The starting design was an 81-residue minibinder that lay against the bacterial probable GTP-binding protein EngB, meeting it with its third and fourth helices.

Target sequence: MDVEFIKSAFKEEHYPPSDRPEVAFAGKSNVGKSSLINTLTGRRKLARTSSTPGRTQAINFFRFGKTLYLVDLPGYGFARVPMKVKKSWGLMVEDYLRSRQTLKAVVVILDIRRDPSAGDADLINWLNYYHIVPIVVLTKADKVSRQQAGKRTARIKKSLKGVSFSAPVLFSSHTRQGVEDLWKRINETAFSETDLNT

Starting design: DDEETPFERLLSPELRELAREIRRYARRHGIPKRWSPDSHPYGVYLRLRRDGSPEAREFRRRVVRYLRKALEIQVREARRQ

Co-folded model of the target and the binder:
């Protein structure tokens, strides 16, 4: 299986060629994004879990097999970072969302146990604005009962009422719940026959 | 070359034949390999997207089906590791 890091980017001139569809991953720092990516791809350390507060991190491009880029967007929502770093993150990520024609979807990763932040809602609103499909994933599903998962999902959907997205995928890096469902969503959005309408 | 790739040996007979059709199309139209010998299908998809004929639309649908199945197999193989 061929899963490899390609390069890091801070701006458009750094992006790899637009020669295949891609799906990006976004979420607050420490939401479990790196664990999700590693679980999804079957690798232990493809995406790094560590972060250094106060530093702008790059957009990291990975190749999955022959047909897809996976893109690791830097985490957001660090409490103790300079405003310059927060603005830099926003400019870099919005430039990516606006300019990258082969970007088909963004997996938005939320912790099922926590209410979404304004930053989470803002991100989904950006995706709606740029006509990029948001795939909402509720991670750490193994930490709640099935009954609570239903209640938490409903609560989170109500909290995000101002933005548009399909039914969330429940996910656990620990149990691997949701791996198959998430790949199905990625496959459907990355390889769509409706691309002819553009 | 038209040589079957290691990935293609994982395909059903029907998908292997489609892979051969895709490679033949790619050769006829000068569509280069990108990162590996298996990169032709997306290049073929992009070329077919520019072609408005009914034949190209039908072949494009078959190439999309190939790409979706290829990803499913690649995911399955990754999970075995």
């Amino acid at each position: 299986m061929d899963v490899e890091f390609i390069k890091s980017a801070f701006k458009e001139e750094h992006y790899p060629p637009s020669d295949r569809p891609e799906v990006a991953f976004a979420g607050k720092s420490n939401v479990g994004k790196s664990s999700l990516i590693n679980t999804l791809t079957g690798r232990r350390k493809l995406a790094r879990t560590s972060s250094t507060p106060g530093r702008t991190q790059a957009i990291n491009f990975f190749r999955f097999g022959k047909t897809l880029y996976l893109v690791d967007l830097p985490g957001y929502g660090f409490a103790r970072v300079p405003m310059k770093v927060k603005k830099s993150w926003g400019l870099m990520v919005e430039d990516y969302l606006r300019s990258r024609q082969t970007l088909k979807a963004v997996v938005v990763i939320l912790d099922i146990r926590r209410d979404p932040s304004a930053g989470d809602a803002d991100l989904i609103n950006w995706l709606n604005y740029y006509h990029i499909v948001p795939i909402v994933v509720l991670t750490k599903a193994d930490k709640v009962s099935r009954q609570q998962a239903g209640k938490r999902t409903a609560r989170i959907k109500k909290s995000l009422k101002g933005v548009s997205f399909s039914a969330p995928v429940l996910f656990s890096s620990h149990t691997r719940q949701g791996v198959e469902d998430l790949w199905k969503r990625i496959n459907e959005t990355a390889f769509s026959e409706t691309d002819l309408n553009t | 070359d038209d040589e079957e790739t290691p990935f293609e040996r994982l395909l059903s007979p029907e998908l292997r034949e489609l892979a051969r059709e895709i490679r033949r199309y790619a050769r006829r139209h000068g569509i280069p390999k990108r990162w590996s010998p298996d990169s032709h299908p997306y290049g073929v998809y992009l070329r077919l997207r520019r072609d408005g004929s009914p034949e190209a639309r039908e072949f494009r649908r078959r190439v999309v089906r190939y790409l979706r199945k290829a990803l499913e197999i690649q995911v399955r193989e990754a999970r075995r590791q």

All structures and binding effects described here were predicted by computation, and none was measured.

Helix 4 supplied most of the contacts. Its Val64, Leu67, Leu71, Val75 and Ala78 formed a nonpolar stripe over a target surface that included Phe64, Trp183 and Phe191, and its Arg68 hydrogen-bonded to the target's backbone. On helix 3, Asp38 touched the target's Lys66, Tyr42 rested on the target loop from Asp19 to Pro21, and Tyr45 hydrogen-bonded to the target's Asp195. Each candidate made one swap in the best design so far, the incumbent, and was compared with it.

When L71R was made, predicted binding became far poorer. The binder's Leu71 had sat among the target's Phe64, Leu68, Trp183, Asn187 and Phe191, and with arginine there the binder could not be placed reliably. A charged group is costly to bury among rings and aliphatic side chains, which probably accounted for the loss.

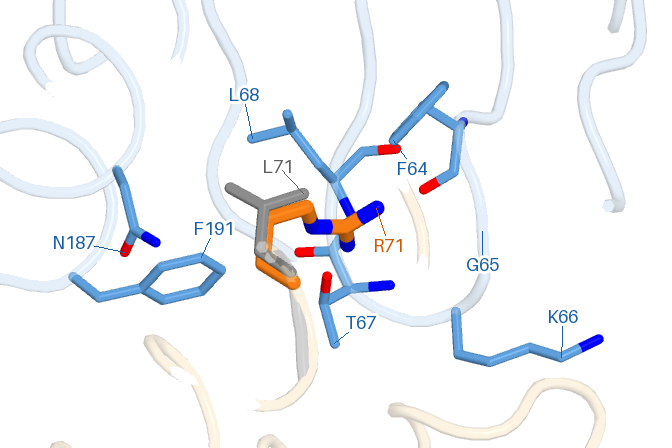
L71R laid onto the earlier pose, with the old side chain gray, the new one orange, and target residues including Phe64, Leu68 and Phe191 blue. The close-ups each come from a single predicted structure, whose polar contacts are dashed; only those that persist from model to model count as bonds in the text.

The R68L variant's predicted engagement with the target faded sharply. On helix 4, Arg68 had lain against the target's Asn187, Glu188 and Phe191 and hydrogen-bonded to the backbone of the latter two. No dependable pose emerged for the variant, but a leucine side chain cannot donate hydrogen bonds, which suggested that these polar links mattered.

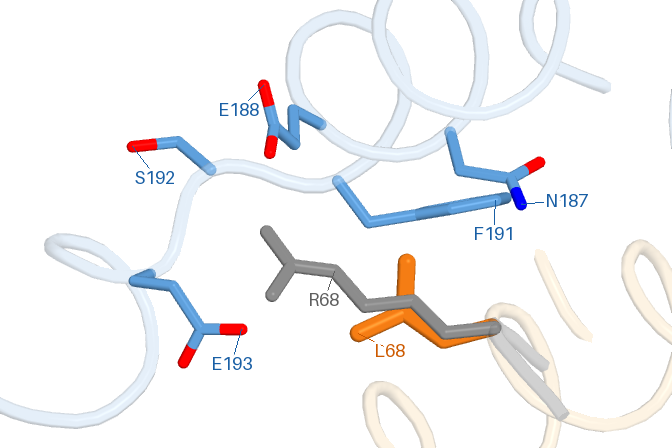
R68L beside the target's Asn187, Glu188 and Phe191.

Relative to the incumbent, L71V was predicted to bind worse. Valine kept the position nonpolar, but it is shorter than leucine and branches close to the backbone, which suits a helix less well. It may have underfilled the space between the target's Phe64, Trp183 and Phe191, although the modelled complex was too uncertain to show this.

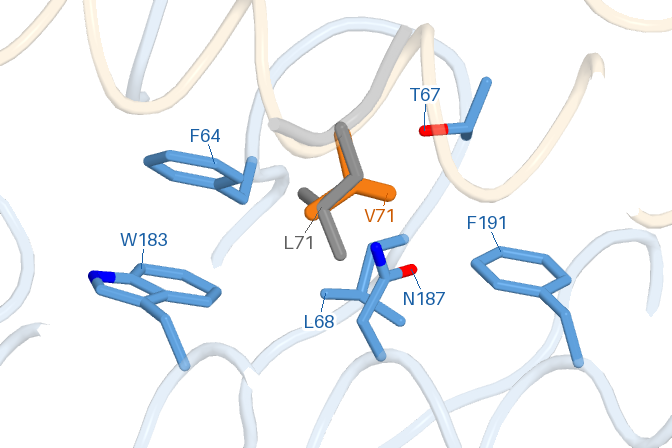
L71V among the target's Phe64, Leu68, Trp183 and Phe191.

For L71F, the computed verdict was detrimental. Phenylalanine offered the same pocket more nonpolar surface, but as a wide, rigid ring, and the binder's placement was again unclear. With a charged, a smaller and a larger residue all falling behind leucine, the pocket appeared to select for shape as well as hydrophobicity.

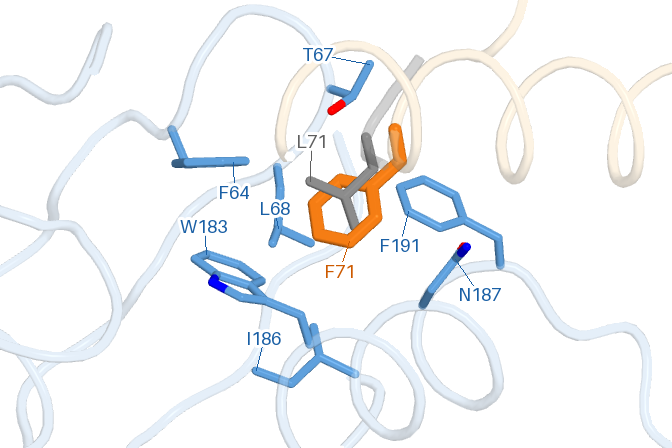
L71F with the target's Phe64, Trp183, Ile186 and Phe191.

With Y42R in helix 3, binding to the target was expected to be much poorer. The binder's Tyr42 had covered the target's Asp19, Arg20 and Pro21, whereas the variant gave no trustworthy arrangement. Although Asp19 offered a possible partner, a long, positive side chain may have been crowded and repelled by the target's Arg20 and Lys66.

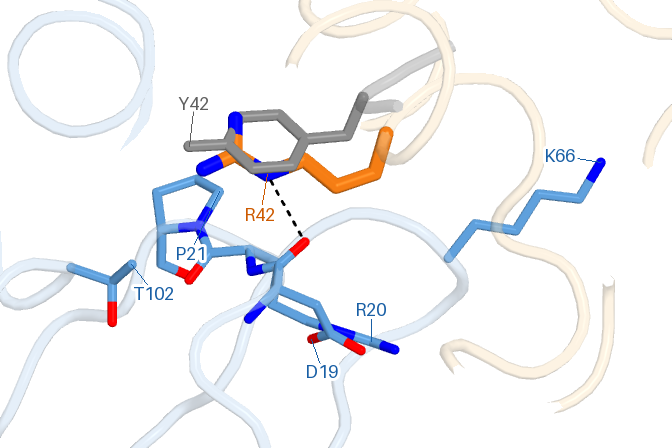
Y42R near the target's Asp19, Arg20, Pro21 and Lys66.

The Q74R variant's modelled hold on the target weakened. Gln74, on helix 4, had only grazed the target's Met1 and the stretch from Phe64 to Thr67, so there was little packing to lose. The arginine's contacts could not be established, but its bulk or its positive charge near the target's Lys66 was a plausible cause.

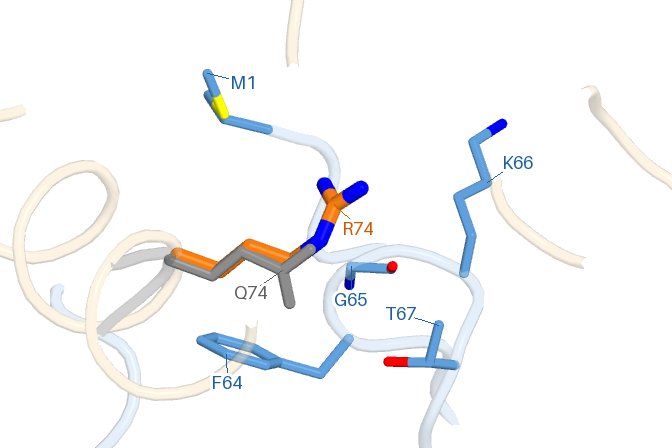
Q74R next to the target's Met1, Gly65, Lys66 and Thr67.

Compared with the incumbent, L46F was predicted to bind less well. Leu46, on helix 3, had made no consistent contact with the target, and the variant yielded no convincing pose. The contacts did not explain this result, and the starting design remained the incumbent.

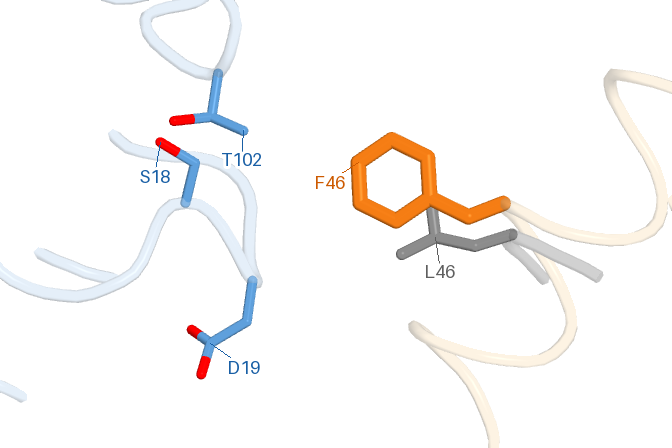
L46F with the target's Ser18, Asp19 and Thr102.

The prediction for Q74E came out beneficial, and this candidate became the incumbent. Where glutamine had skimmed the surface, Glu74 settled against the target's Met1 and Gly65 and hydrogen-bonded to Thr67 and the backbone of Lys66. Elsewhere, the binder's Trp35 gained contact with the target's Pro17. Glutamate is nearly the same size as glutamine, but it is negative and a stronger hydrogen-bond acceptor. Together with the arginine result, this suggested that the target loop preferred an acidic neighbour.

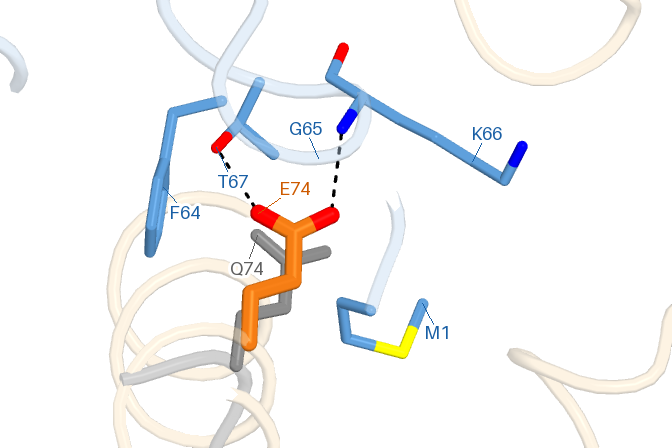
Q74E beside the target's Met1, Gly65, Lys66 and Thr67.

When Y42A was added, binding was expected to be better, and the swap was carried forward with Q74E. Of the three target residues that the tyrosine had touched, Ala42 kept only Arg20. Its neighbours on helix 3 moved in, however: Tyr45 now met the target's Pro21, and Leu46 met Asp19 and Arg20. The binder's Trp35 lost the target's Pro17. The tyrosine ring had perhaps propped the helix away from the loop, a problem that the similarly bulky arginine would not have relieved. A residue can touch the target and still obstruct a better fit.

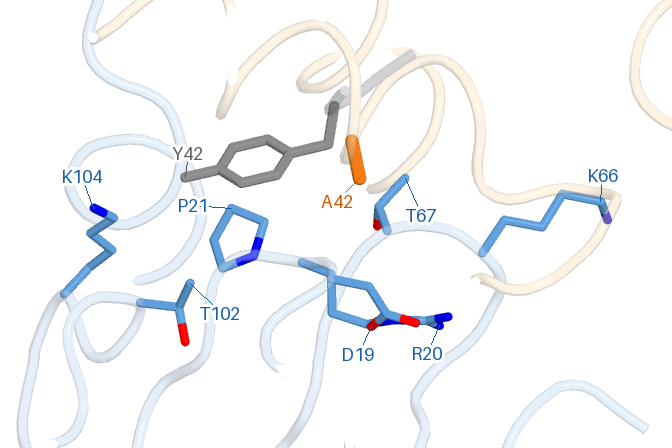
Y42A facing the target's Asp19, Arg20 and Pro21.

The L67P variant's computed engagement fell steeply. The binder's Leu67 had rested on the target's Thr67 and Phe191, and with proline no credible bound arrangement was found. Proline lacks the backbone amide hydrogen that a helix relies on, so the swap probably distorted helix 4 as well as removing a nonpolar contact.

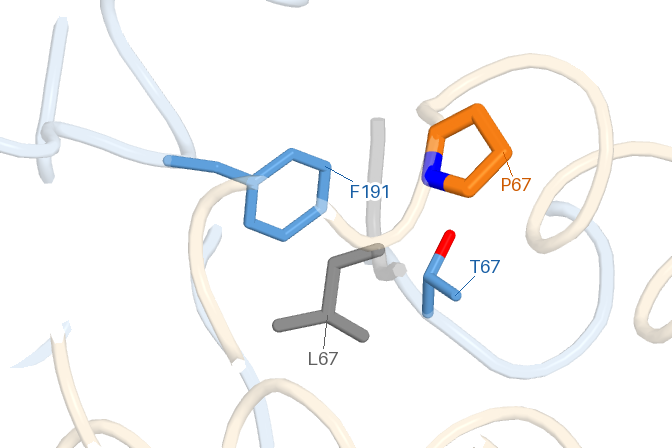
L67P laid onto the earlier pose, with the target's Thr67 and Phe191.

Relative to the incumbent, L67Q was predicted to bind far worse. Gln67 still reached the target's Phe191 but no longer Thr67. On helix 3, Tyr45 lost the target's Pro21 and Leu46 lost Arg20 and Pro21, although the binder's Trp35 regained Pro17. Glutamine is comfortable in a helix, so an intact backbone was apparently not enough, and both swaps here pointed to a need for leucine's nonpolar packing.

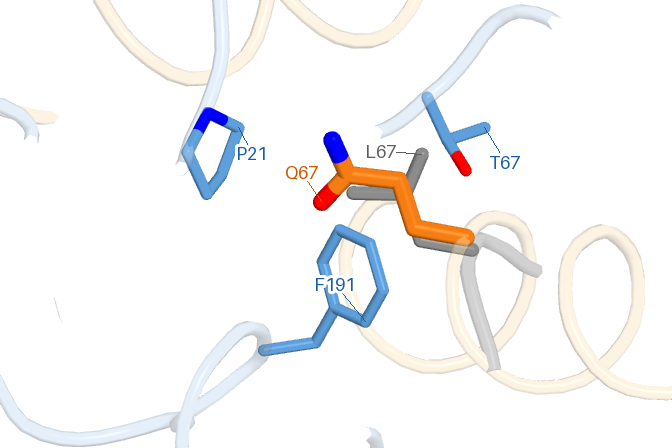
L67Q with the target's Pro21, Thr67 and Phe191.

R79L was computed to be beneficial and joined the incumbent. Near the end of helix 4, Arg79 had held its positive charge close to the target's Arg176. Leu79 only brushed that residue, along with the target's Val179 and the stretch from Thr39 to Gly42. Because the new contacts were so light, the gain probably owed more to relief of repulsion than to packing.

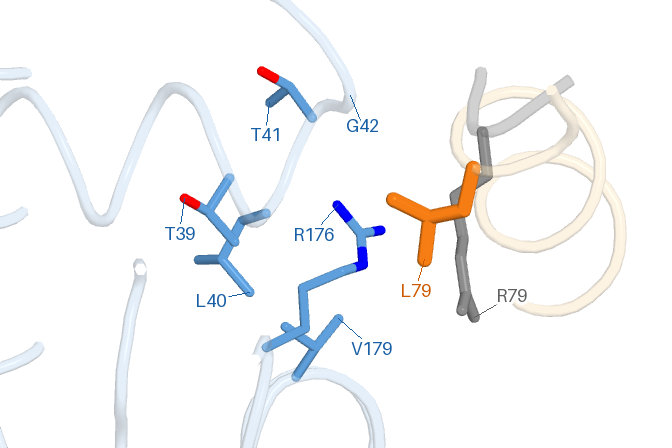
R79L near the target's Thr39 to Gly42, Arg176 and Val179.

With S39E, binding to the target was expected to be better, and this swap was also kept. Ser39, on helix 3, had scarcely reached the target's Arg20 and Lys66. The longer Glu39 lay against both and formed a salt bridge with Arg20. Some contacts of the previous incumbent disappeared: the binder's Phe7 left the target's Lys66, its Arg34 left Asp19, and its Glu74 lost a salt bridge to Lys66. An acid placed beside two basic residues seemed to outweigh those losses.

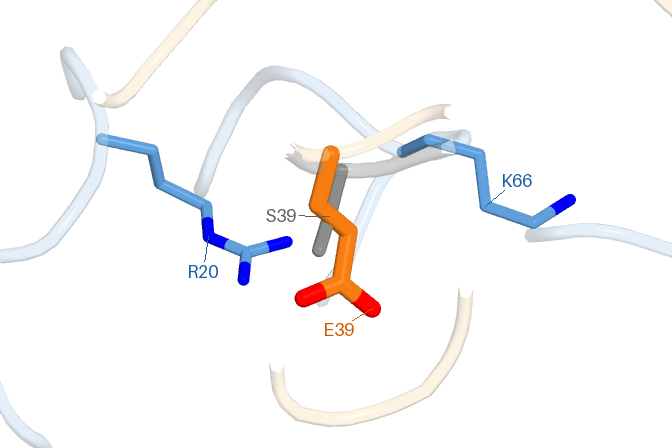
S39E with the target's Arg20 and Lys66.

The E39P variant's modelled engagement faded a great deal. Pro39 made no lasting contact with the target, so the packing and salt bridge of Glu39 were gone, and the binder's Ala42 also lost the target's Thr67. A new salt bridge from the binder's Asp38 to the target's Lys66 apparently could not compensate. Proline may also have altered the local backbone.

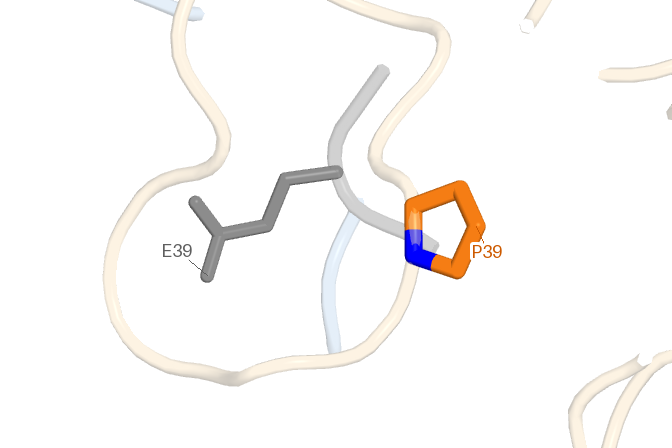
E39P, with the old binder laid onto the new pose and no target residue close enough to be drawn.

Against the same incumbent, E39R was predicted to bind much worse. Arg39 likewise failed to engage the target, and the binder's Asp38 again paired with Lys66, while its Trp35 came away from the target's Ile6, Arg20 and Arg63. Arginine is long and suits a helix, so the likeliest reading was that this position benefited from a negative charge facing the target's Arg20, which both replacements removed.

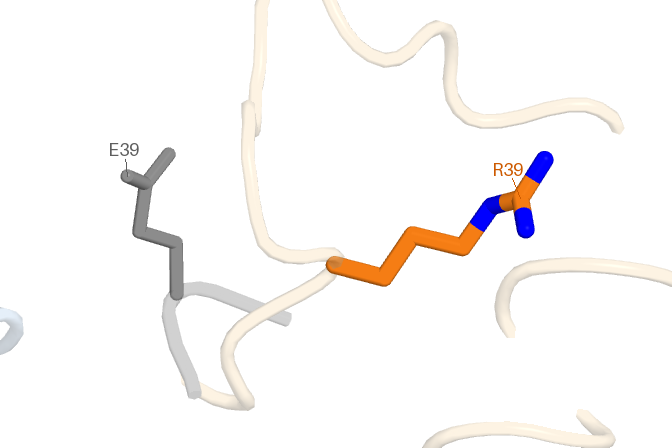
E39R, with the old binder laid onto the new pose and no target residue near enough to appear.

For R50M, the predicted effect was inconsequential, and the incumbent stayed. Arg50, on helix 3, had made only glancing contact with the target's Asn197, and Met50 made none that persisted. This position seemed too peripheral for the loss of its charge to matter.

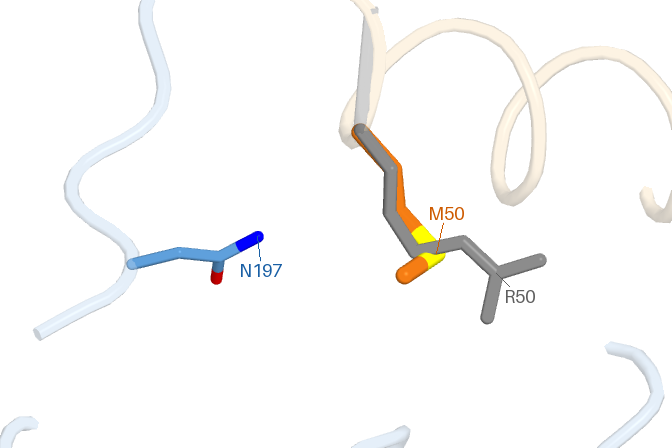
R50M with the target's Asn197.

When R49L was made, binding was expected to be comparable, and the swap was not kept. On helix 3, Arg49 had formed a salt bridge with the target's Asp195 and hydrogen-bonded to its backbone, but it had also stood near the target's positive Lys104. Leu49 merely grazed Lys104. An attraction and a repulsion were removed together, and they may have roughly cancelled.

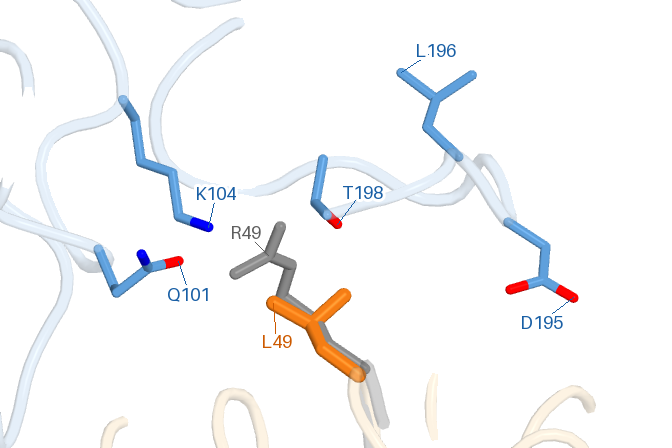
R49L near the target's Gln101, Lys104 and Asp195.

The best design overall carried Q74E, Y42A, R79L and S39E. It was predicted to bind far better than the starting design, and its interface was modelled with confidence.

Final design: DDEETPFERLLSPELRELAREIRRYARRHGIPKRWSPDEHPAGVYLRLRRDGSPEAREFRRRVVRYLRKALEIEVREALRQ

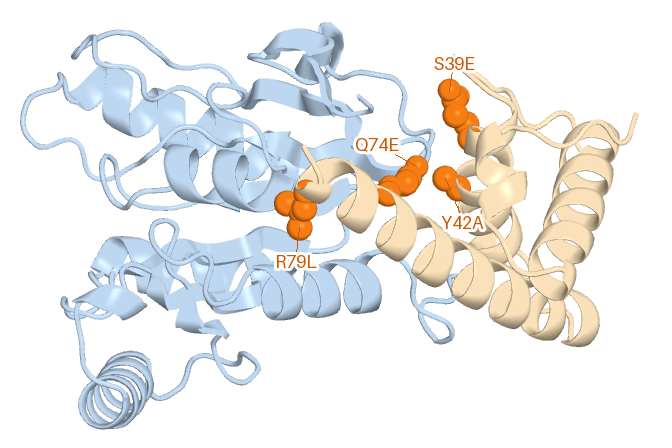
The whole final complex, with the target pale blue, the binder pale orange, and the side chains that differ from the start as orange spheres.

Taken together, the predictions favored a binder anchored by an unbroken helix 4 on the target's Phe64, Trp183 and Phe191. Leucine was preferred at binder positions 67 and 71 over every alternative tried, with Val64, Val75 and Ala78 extending the nonpolar stripe, and arginine at 68 supplied hydrogen bonds to the target's backbone. Around this core, the predictions favored glutamate at 39 and 74, facing the target's Arg20 and its Lys66 loop. They also favored a small side chain at 42, which appeared to let the binder's Tyr45 and Leu46 reach the target, and an uncharged one at 79, beside the target's Arg176. Positions 49 and 50 each tolerated a nonpolar replacement without gain.

The choices to avoid, by the same predictions, were arginine at binder positions 39, 42, 74 or 79, all near basic target residues, and proline at 39 or 67. Also disfavored were added bulk at 46, a polar side chain at 67, a nonpolar one at 68, and a charge or a change of size at 71.